The target is the bacterial addiction module toxin RelE: MKVIVRAKAKDDIDDLFAWIAKDNSTVAIKMVVNVHAHINRLETDGLAHMGHAGTVAGTLELVVYPYIIVYKVYERREIVIISVVHGARNR

The starting nanobody, numbered sequentially along its chain: QVQLQESGGGLVQAGGSLRLSCAASAAILRFYAMGWYRQAPGKERAAAAAALILETTIAADSVKGRFTISRDNAKNTVYLQMNSLKPEDTAVYYCAAIDAYTVEDAYWGQGTQVTVSS

This is the structural model for those sequences.
């Protein structure tokens, strides 16, 4: 499986880093590391569908508390990371 | 078990450039998220300046476009290229390694002083 992080999701990750870094830059880096580690696991054979059905039809959601990775699996063995949102936020 | 050693610090004039190096004691850099932190004079703790997480780079807003982090796995070394240096970049710079899956522990180098004069 090939994972593609689209520009929106990249911006979301930058935004969560900046938000957390206001209080603690080490925690901010660790959260970004954790988000990327979960995204990377989606490339592992058999794990692409480990997220639950998303609120938008055709999407999957993988929780990395307190954030949610919103993604889609395509037939050509591609995974597109659509967004990374805070779980307390209205999506 | 991971030992990190920074080098390349020194005194430089504003507008100048420096390249910091962080040598790791073992061939482990591809398993860790690598970051550069800096502690400015009078601050209680170091704050992240830049990080390399998998193949993604992140930089603090204050250094975006000026600092570039990179990695050479064959040499077990991480670099921080610092351009357009400003006096506010004066700090002790630390290299850190964070396990990408546990995120519980970080390994720190001893630090290297960067002083930017006006």
């Amino acid at each position: 499986m090939k994972v593609i992080v689209r520009a929106k999701a990249k911006d979301d990750i930058d935004d969560l880093f900046a938000w957390i870094a206001k209080d603690n830059s080490t925690v901010a880096i660790k959260m970004v590391v954790n988000v990327h580690a979960h995204i990377n696991r989606l490339e592992t054979d058999g794990l692409a569908h480990m997220g639950h059905a998303g609120t938008v039809a055709g999407t999957l959601e993988l929780v990395v508390y307190p954030y949610i990775i919103v993604y889609k699996v395509y037939e050509r063995r591609e995974i597109v990371i659509i967004s990374v949102v805070h779980g307390a936020r209205n999506r | 078990q991971v030992q990190l050693q920074e080098s390349g610090g020194g005194l430089v004039q504003a507008g100048g450039s420096l390249r910091l190096s962080c040598a790791a004691s073992a061939a482990i850099l591809r398993f860790y998220a690598m970051g550069w932190y800096r502690q400015a004079p009078g601050k209680e703790r170091a704050a992240a300046a830049a990080a390399l997480i998998l193949e993604t780079t992140i930089a603090a807003d204050s250094v975006k476009g000026r600092f570039t982090i990179s990695r050479d796995n064959a040499k077990n070394t991480v670099y921080l290229q610092m351009n357009s240096l400003k006096p506010e970049d004066t700090a002790v710079y630390y290299c850190a390694a964070i396990d990408a899956y546990t995120v519980e522990d970080a390994y720190w180098g001893q630090g290297t002083q960067v002083t930017v004069s006006s």

Every structure and binding outcome here, however plausible, is computed rather than measured.

## Trial 1: Position 58

Problem: How does the binder's I58->V variant fare against the starting design, our first reference?

Solution: It is predicted to fare about equally, so the reference stays. Valine trims one carbon from this CDR2 side chain, but neither design has a reliable placement on RelE.

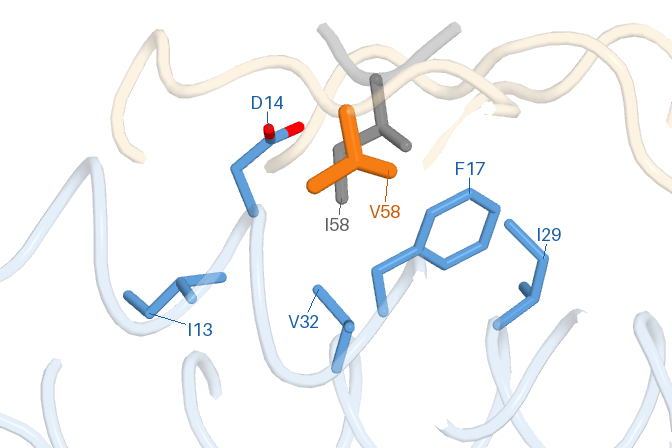
I58->V beside target I13, D14, F17, I29 and V32, with the old side chain gray, the new one orange and target residues blue. Only one of the repeated predictions is pictured each time, with dashes for its possible hydrogen bonds; the text counts only contacts that most of the models share.

## Trial 2: Positions 56, 59, 98 and 99

Problem: With T56->I and A59->S in CDR2, and I98->M and D99->M in CDR3, does the binder gain or lose affinity?

Solution: It loses predicted affinity, and the set is dropped. With the binding geometry uncertain, we cannot blame any one substitution.

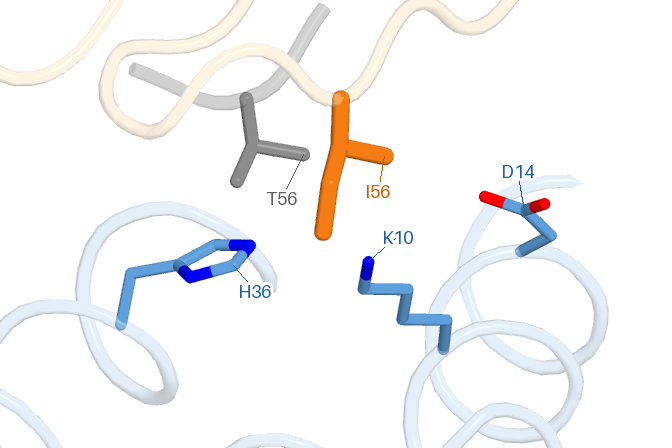
T56->I with target K10, D14 and H36.

## Trial 3: Positions 51, 54, 58 and 99

Problem: Do A51->G, L54->A and I58->F in CDR2, with D99->A in CDR3, strengthen the binder's hold?

Solution: No, modelled binding weakens, and none is kept. Three side chains shrink and one becomes aromatic, but no dependable contacts show which change matters.

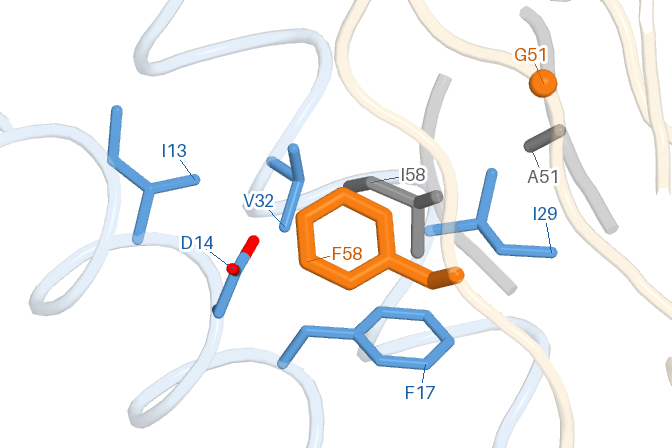
I58->F and A51->G with target I13, D14, F17, I29 and V32.

## Trial 4: Positions 54, 57, 100 and 103

Problem: How does a variant with L54->I and T57->L in CDR2, plus A100->S and V103->L in CDR3, compare with the reference?

Solution: Its predicted affinity falls short, so we set it aside. The complex remains too uncertain to explain why.

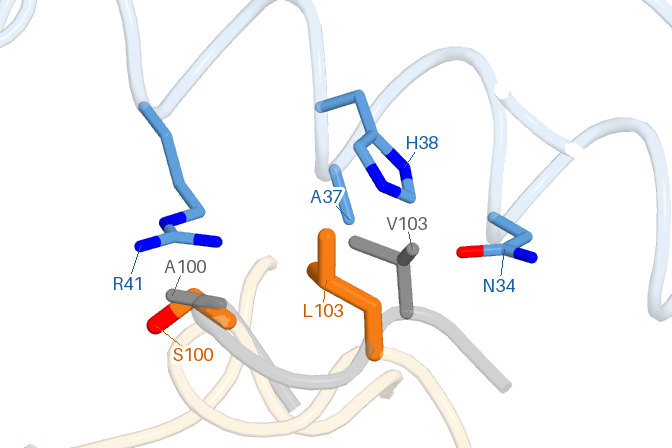
V103->L and A100->S with target N34, A37, H38 and R41, the old binder overlaid on the new pose.

## Trial 5: Positions 33, 51, 53 and 56

Problem: A33->V in CDR1, with A51->I, I53->V and T56->S in CDR2: keep or toss?

Solution: Either, as computed binding hardly moves; the reference stays. Redistributing bulk across these loops still yields no settled orientation on the target.

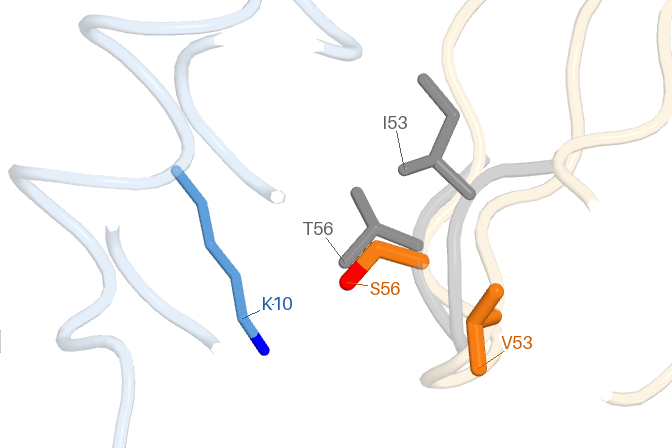
I53->V and T56->S with target K10, the old binder overlaid on the new pose.

## Trial 6: Position 53

Problem: What is the predicted binding consequence of I53->L?

Solution: Negligible. Leucine rearranges the branching of this CDR2 side chain while preserving its size and greasiness. No trustworthy interface emerges, and I53 remains.

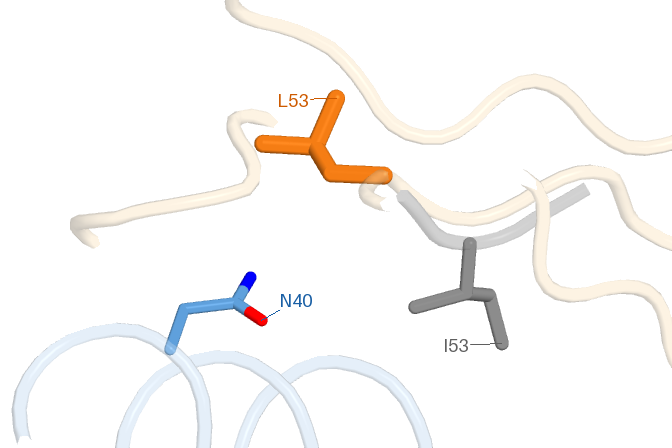
I53->L with target N40, the old binder overlaid on the new pose.

## Trial 7: Position 103

Problem: How does V103->P fare against the reference?

Solution: It fares worse in the prediction and is discarded. Proline restricts the backbone and might distort CDR3, though we have no reliable contacts to support that idea.

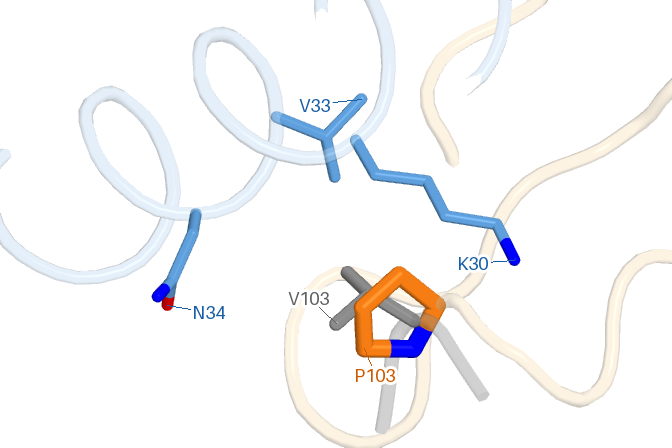
V103->P with target K30, V33 and N34.

## Trial 8: Position 58

Problem: Does I58->N gain or lose affinity?

Solution: It loses computed affinity, so isoleucine stays. Since valine is tolerated and polar asparagine is not, the position may prefer a hydrophobic side chain, although the binder's placement is unresolved.

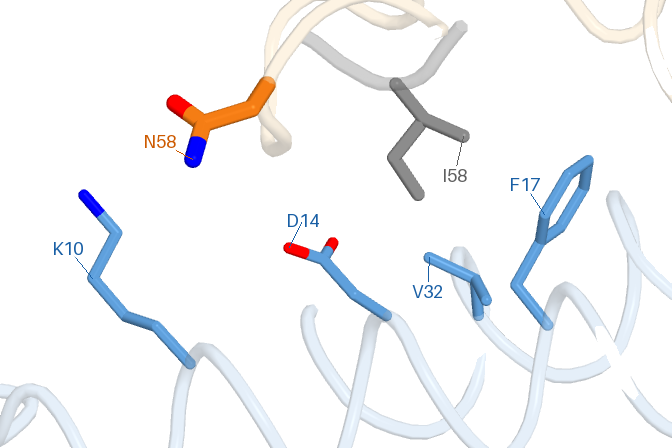
I58->N with target K10, D14, F17 and V32.

## Trial 9: Positions 32, 55, 58 and 103

Problem: Do Y32->E, E55->D, I58->V and V103->L together strengthen the hold on RelE?

Solution: Yes, predicted binding strengthens greatly, and this becomes the reference. A credible interface now appears. In CDR1, E32 lies against target V33 and A37, hydrogen bonding to target H36 and the A37 backbone. In CDR2, D55 makes a backbone hydrogen bond with target K10, while V58 nestles against target I13, D14 and F17, a largely hydrophobic patch suited to valine. In CDR3, L103 only grazes target V33. This trial alone cannot divide the credit, though I58->V made little difference by itself.

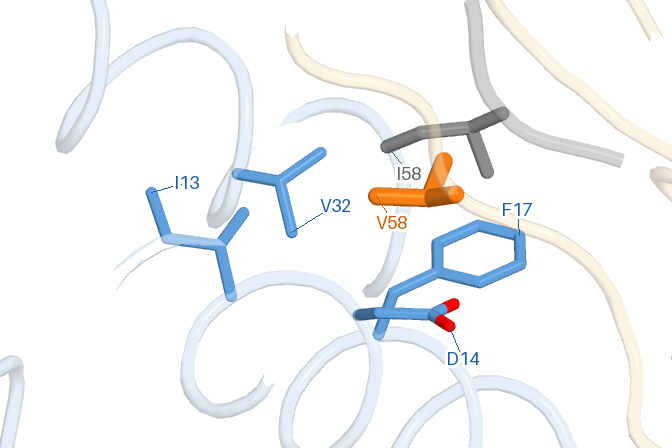
I58->V with target I13, D14, F17 and V32.

## Trial 10: Position 28

Problem: How does I28->N compare with the reference in affinity?

Solution: It is predicted to outperform the reference, and replaces it. Neither residue at this CDR1 position keeps steady contact with RelE, so the effect is probably indirect. Elsewhere, binder E32 gains a hydrogen bond to target N40, while binder I53 loses its backbone hydrogen bond to target H36 and its packing against N40. That trade does not clearly explain the gain.

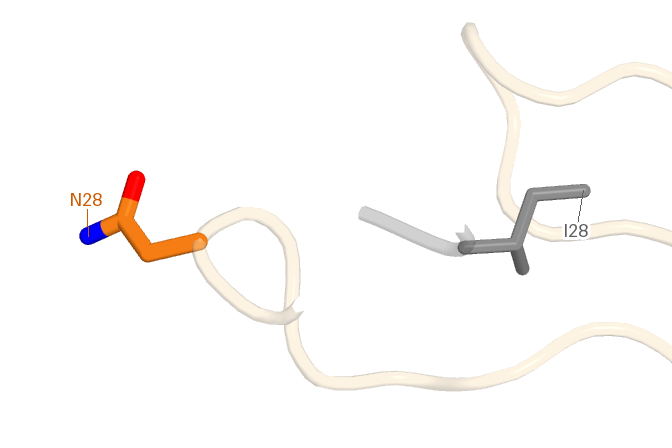
I28->N, the old binder overlaid on the new pose, with no target residue near enough to draw.

## Trial 11: Position 55

Problem: D55->E: keep or toss?

Solution: Either, since expected binding is about the same; D55 stays. In the current reference, aspartate only brushes target K10, whereas glutamate makes a backbone hydrogen bond with it. Both offer a negative charge near the lysine, which may be why length matters little.

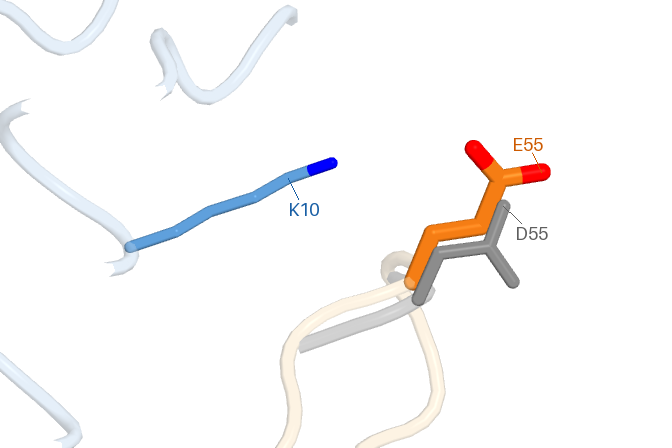
D55->E with target K10.

## Trial 12: Position 52

Problem: What does L52->N bring to predicted binding?

Solution: Decline, and a steep one, so L52 stays. This CDR2 leucine rests against target V32 and H36; with asparagine, the binder can no longer be placed reliably. A polar amide is probably a poor cover for that surface.

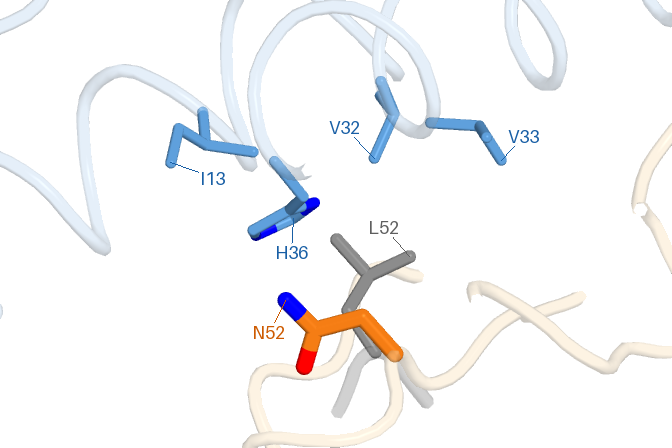
L52->N with target I13, V32, V33 and H36.

## Trial 13: Position 54

Problem: How does L54->Y fare against the reference?

Solution: It fares far worse in the model and is rejected. This CDR2 leucine fits between target strand residues V3 and V5 and helix residues H36 and N40. Tyrosine leaves no convincing complex, perhaps because its ring is too large for the space.

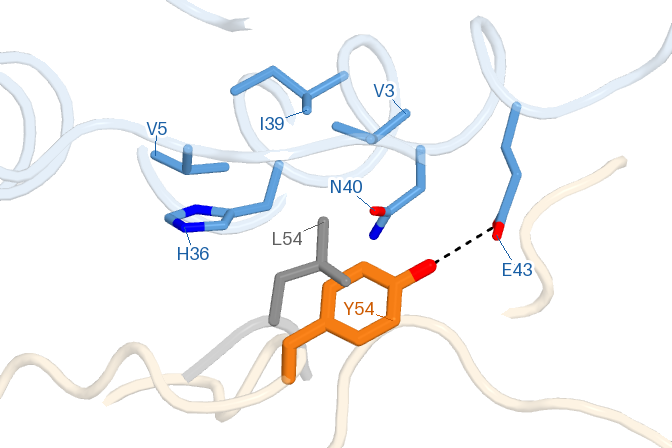
L54->Y with target V3, V5, H36, I39, N40 and E43.

## Trial 14: Position 54

Problem: Does L54->N gain or lose affinity?

Solution: It loses a great deal of predicted affinity, and L54 stays. Of leucine's contacts, asparagine retains only a faint touch on target N40. The binder shifts, bringing its Y37 against target T26 and I29, and its A50 against I29. Meanwhile binder E32 loses its hydrogen bonds to target H36 and N40 and its contact with A37. Taken with tyrosine, this suggests that the site needs both moderate size and hydrophobicity.

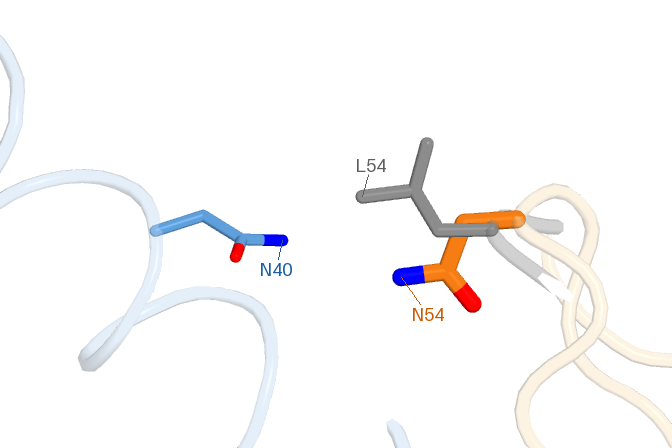
L54->N with target N40, the old binder overlaid on the new pose.

## Trial 15: Position 32

Problem: Does E32->Y strengthen the binder's hold?

Solution: No, modelled binding becomes much weaker, so E32 remains. Glutamate contacts target V33 and A37 and hydrogen bonds to H36 and N40, whereas tyrosine makes no lasting contact. Binder I53 regains its contacts with target H36 and N40, binder L103 moves from target A37 to N34, and binder V58 loses target V32. This reversal isolates one substitution from trial 9, suggesting that the carboxylate's hydrogen bonding contributes substantially to that gain.

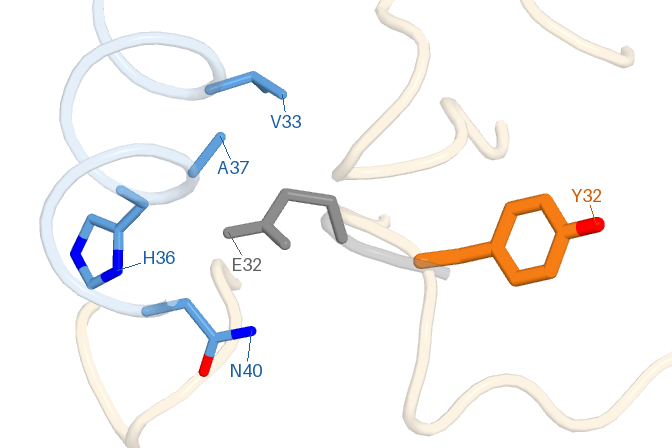
E32->Y with target V33, H36, A37 and N40.

## Trial 16: Positions 33, 52, 53 and 56

Problem: How does the combination of A33->G, L52->I, I53->N and T56->S compare with the reference?

Solution: It falls far short in predicted affinity and is dropped. In the reference, binder A33 skims target V33, and binder I53 skims target H36 and N40. Binder L52 sits against target V32 and H36, while binder T56 meets target K10, I13 and H36, hydrogen bonding to the histidine. The variant has no dependable placement. Disturbing L52 or T56 is a plausible cause, but neither change is isolated.

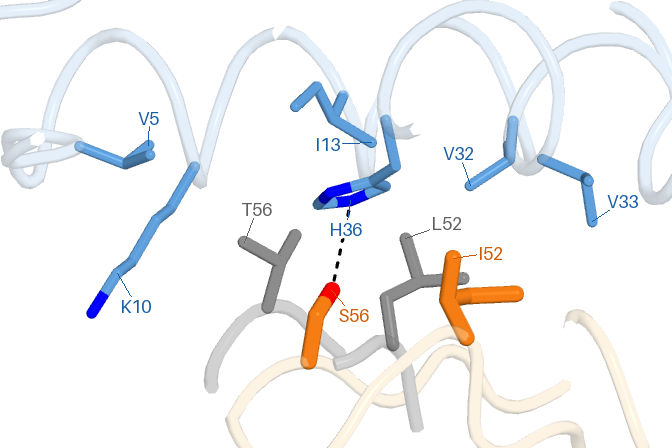
L52->I and T56->S with target V5, K10, I13, V32, V33 and H36.

## Trial 17: Position 56

Problem: T56->I: keep or toss?

Solution: Keep; predicted binding improves, making this the reference. Isoleucine gives up threonine's contact and hydrogen bond with target H36, retains K10 and I13, and reaches V5. Binder I53 now leans on target H36, while binder L54 gains a backbone hydrogen bond to H36 and contact with target I39. Better hydrophobic packing plausibly outweighs the lost bond. The same substitution belonged to the losing set in trial 2, so a group's result on one background need not hold for each member on another.

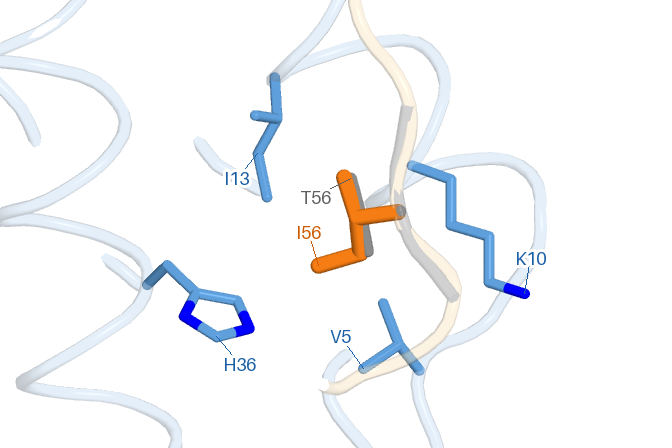
T56->I with target V5, K10, I13 and H36.

## What RelE wants from a binder

The best design overall is: QVQLQESGGGLVQAGGSLRLSCAASAANLRFEAMGWYRQAPGKERAAAAAALILDITVAADSVKGRFTISRDNAKNTVYLQMNSLKPEDTAVYYCAAIDAYTLEDAYWGQGTQVTVSS

It carries I28->N, Y32->E, E55->D, T56->I, I58->V and V103->L, and is predicted to bind far better than the start, with a confidently modelled interface.

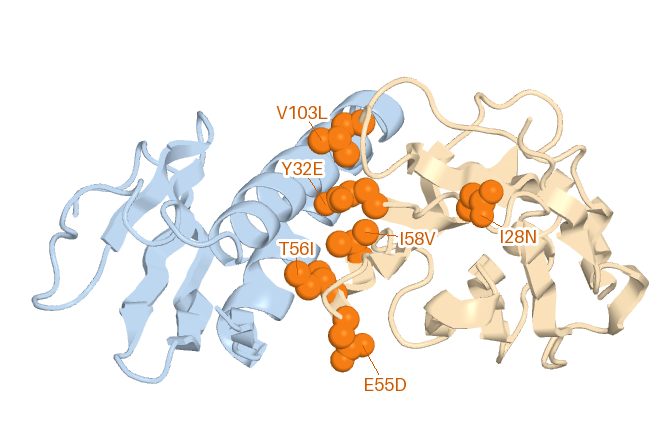
The whole final complex, with the target pale blue, the binder pale orange and side chains that differ from the start as orange spheres.

The predictions favor an aliphatic CDR2 face. That means leucine at 52 against target V32 and H36, leucine at 54 against target V5, H36, I39 and N40, isoleucine at 56 against target V5, K10 and I13, and valine at 58 against target I13, D14, F17 and V32.

Around this face, they favor glutamate at binder position 32, hydrogen bonding to target H36 and the A37 backbone, and asparagine at 28, apparently acting indirectly. Either acidic residue is tolerated at 55, where the final aspartate forms a salt bridge with target K10. Other modelled contacts are never tested individually: binder A47 with target F17, S25 and I29, binder A59 and K64 with target D14, and binder I98 with target V33.

The predictions argue against asparagine at binder positions 52, 54 or 58, tyrosine at 32 or 54 and, on the uncertain starting background, proline at 103.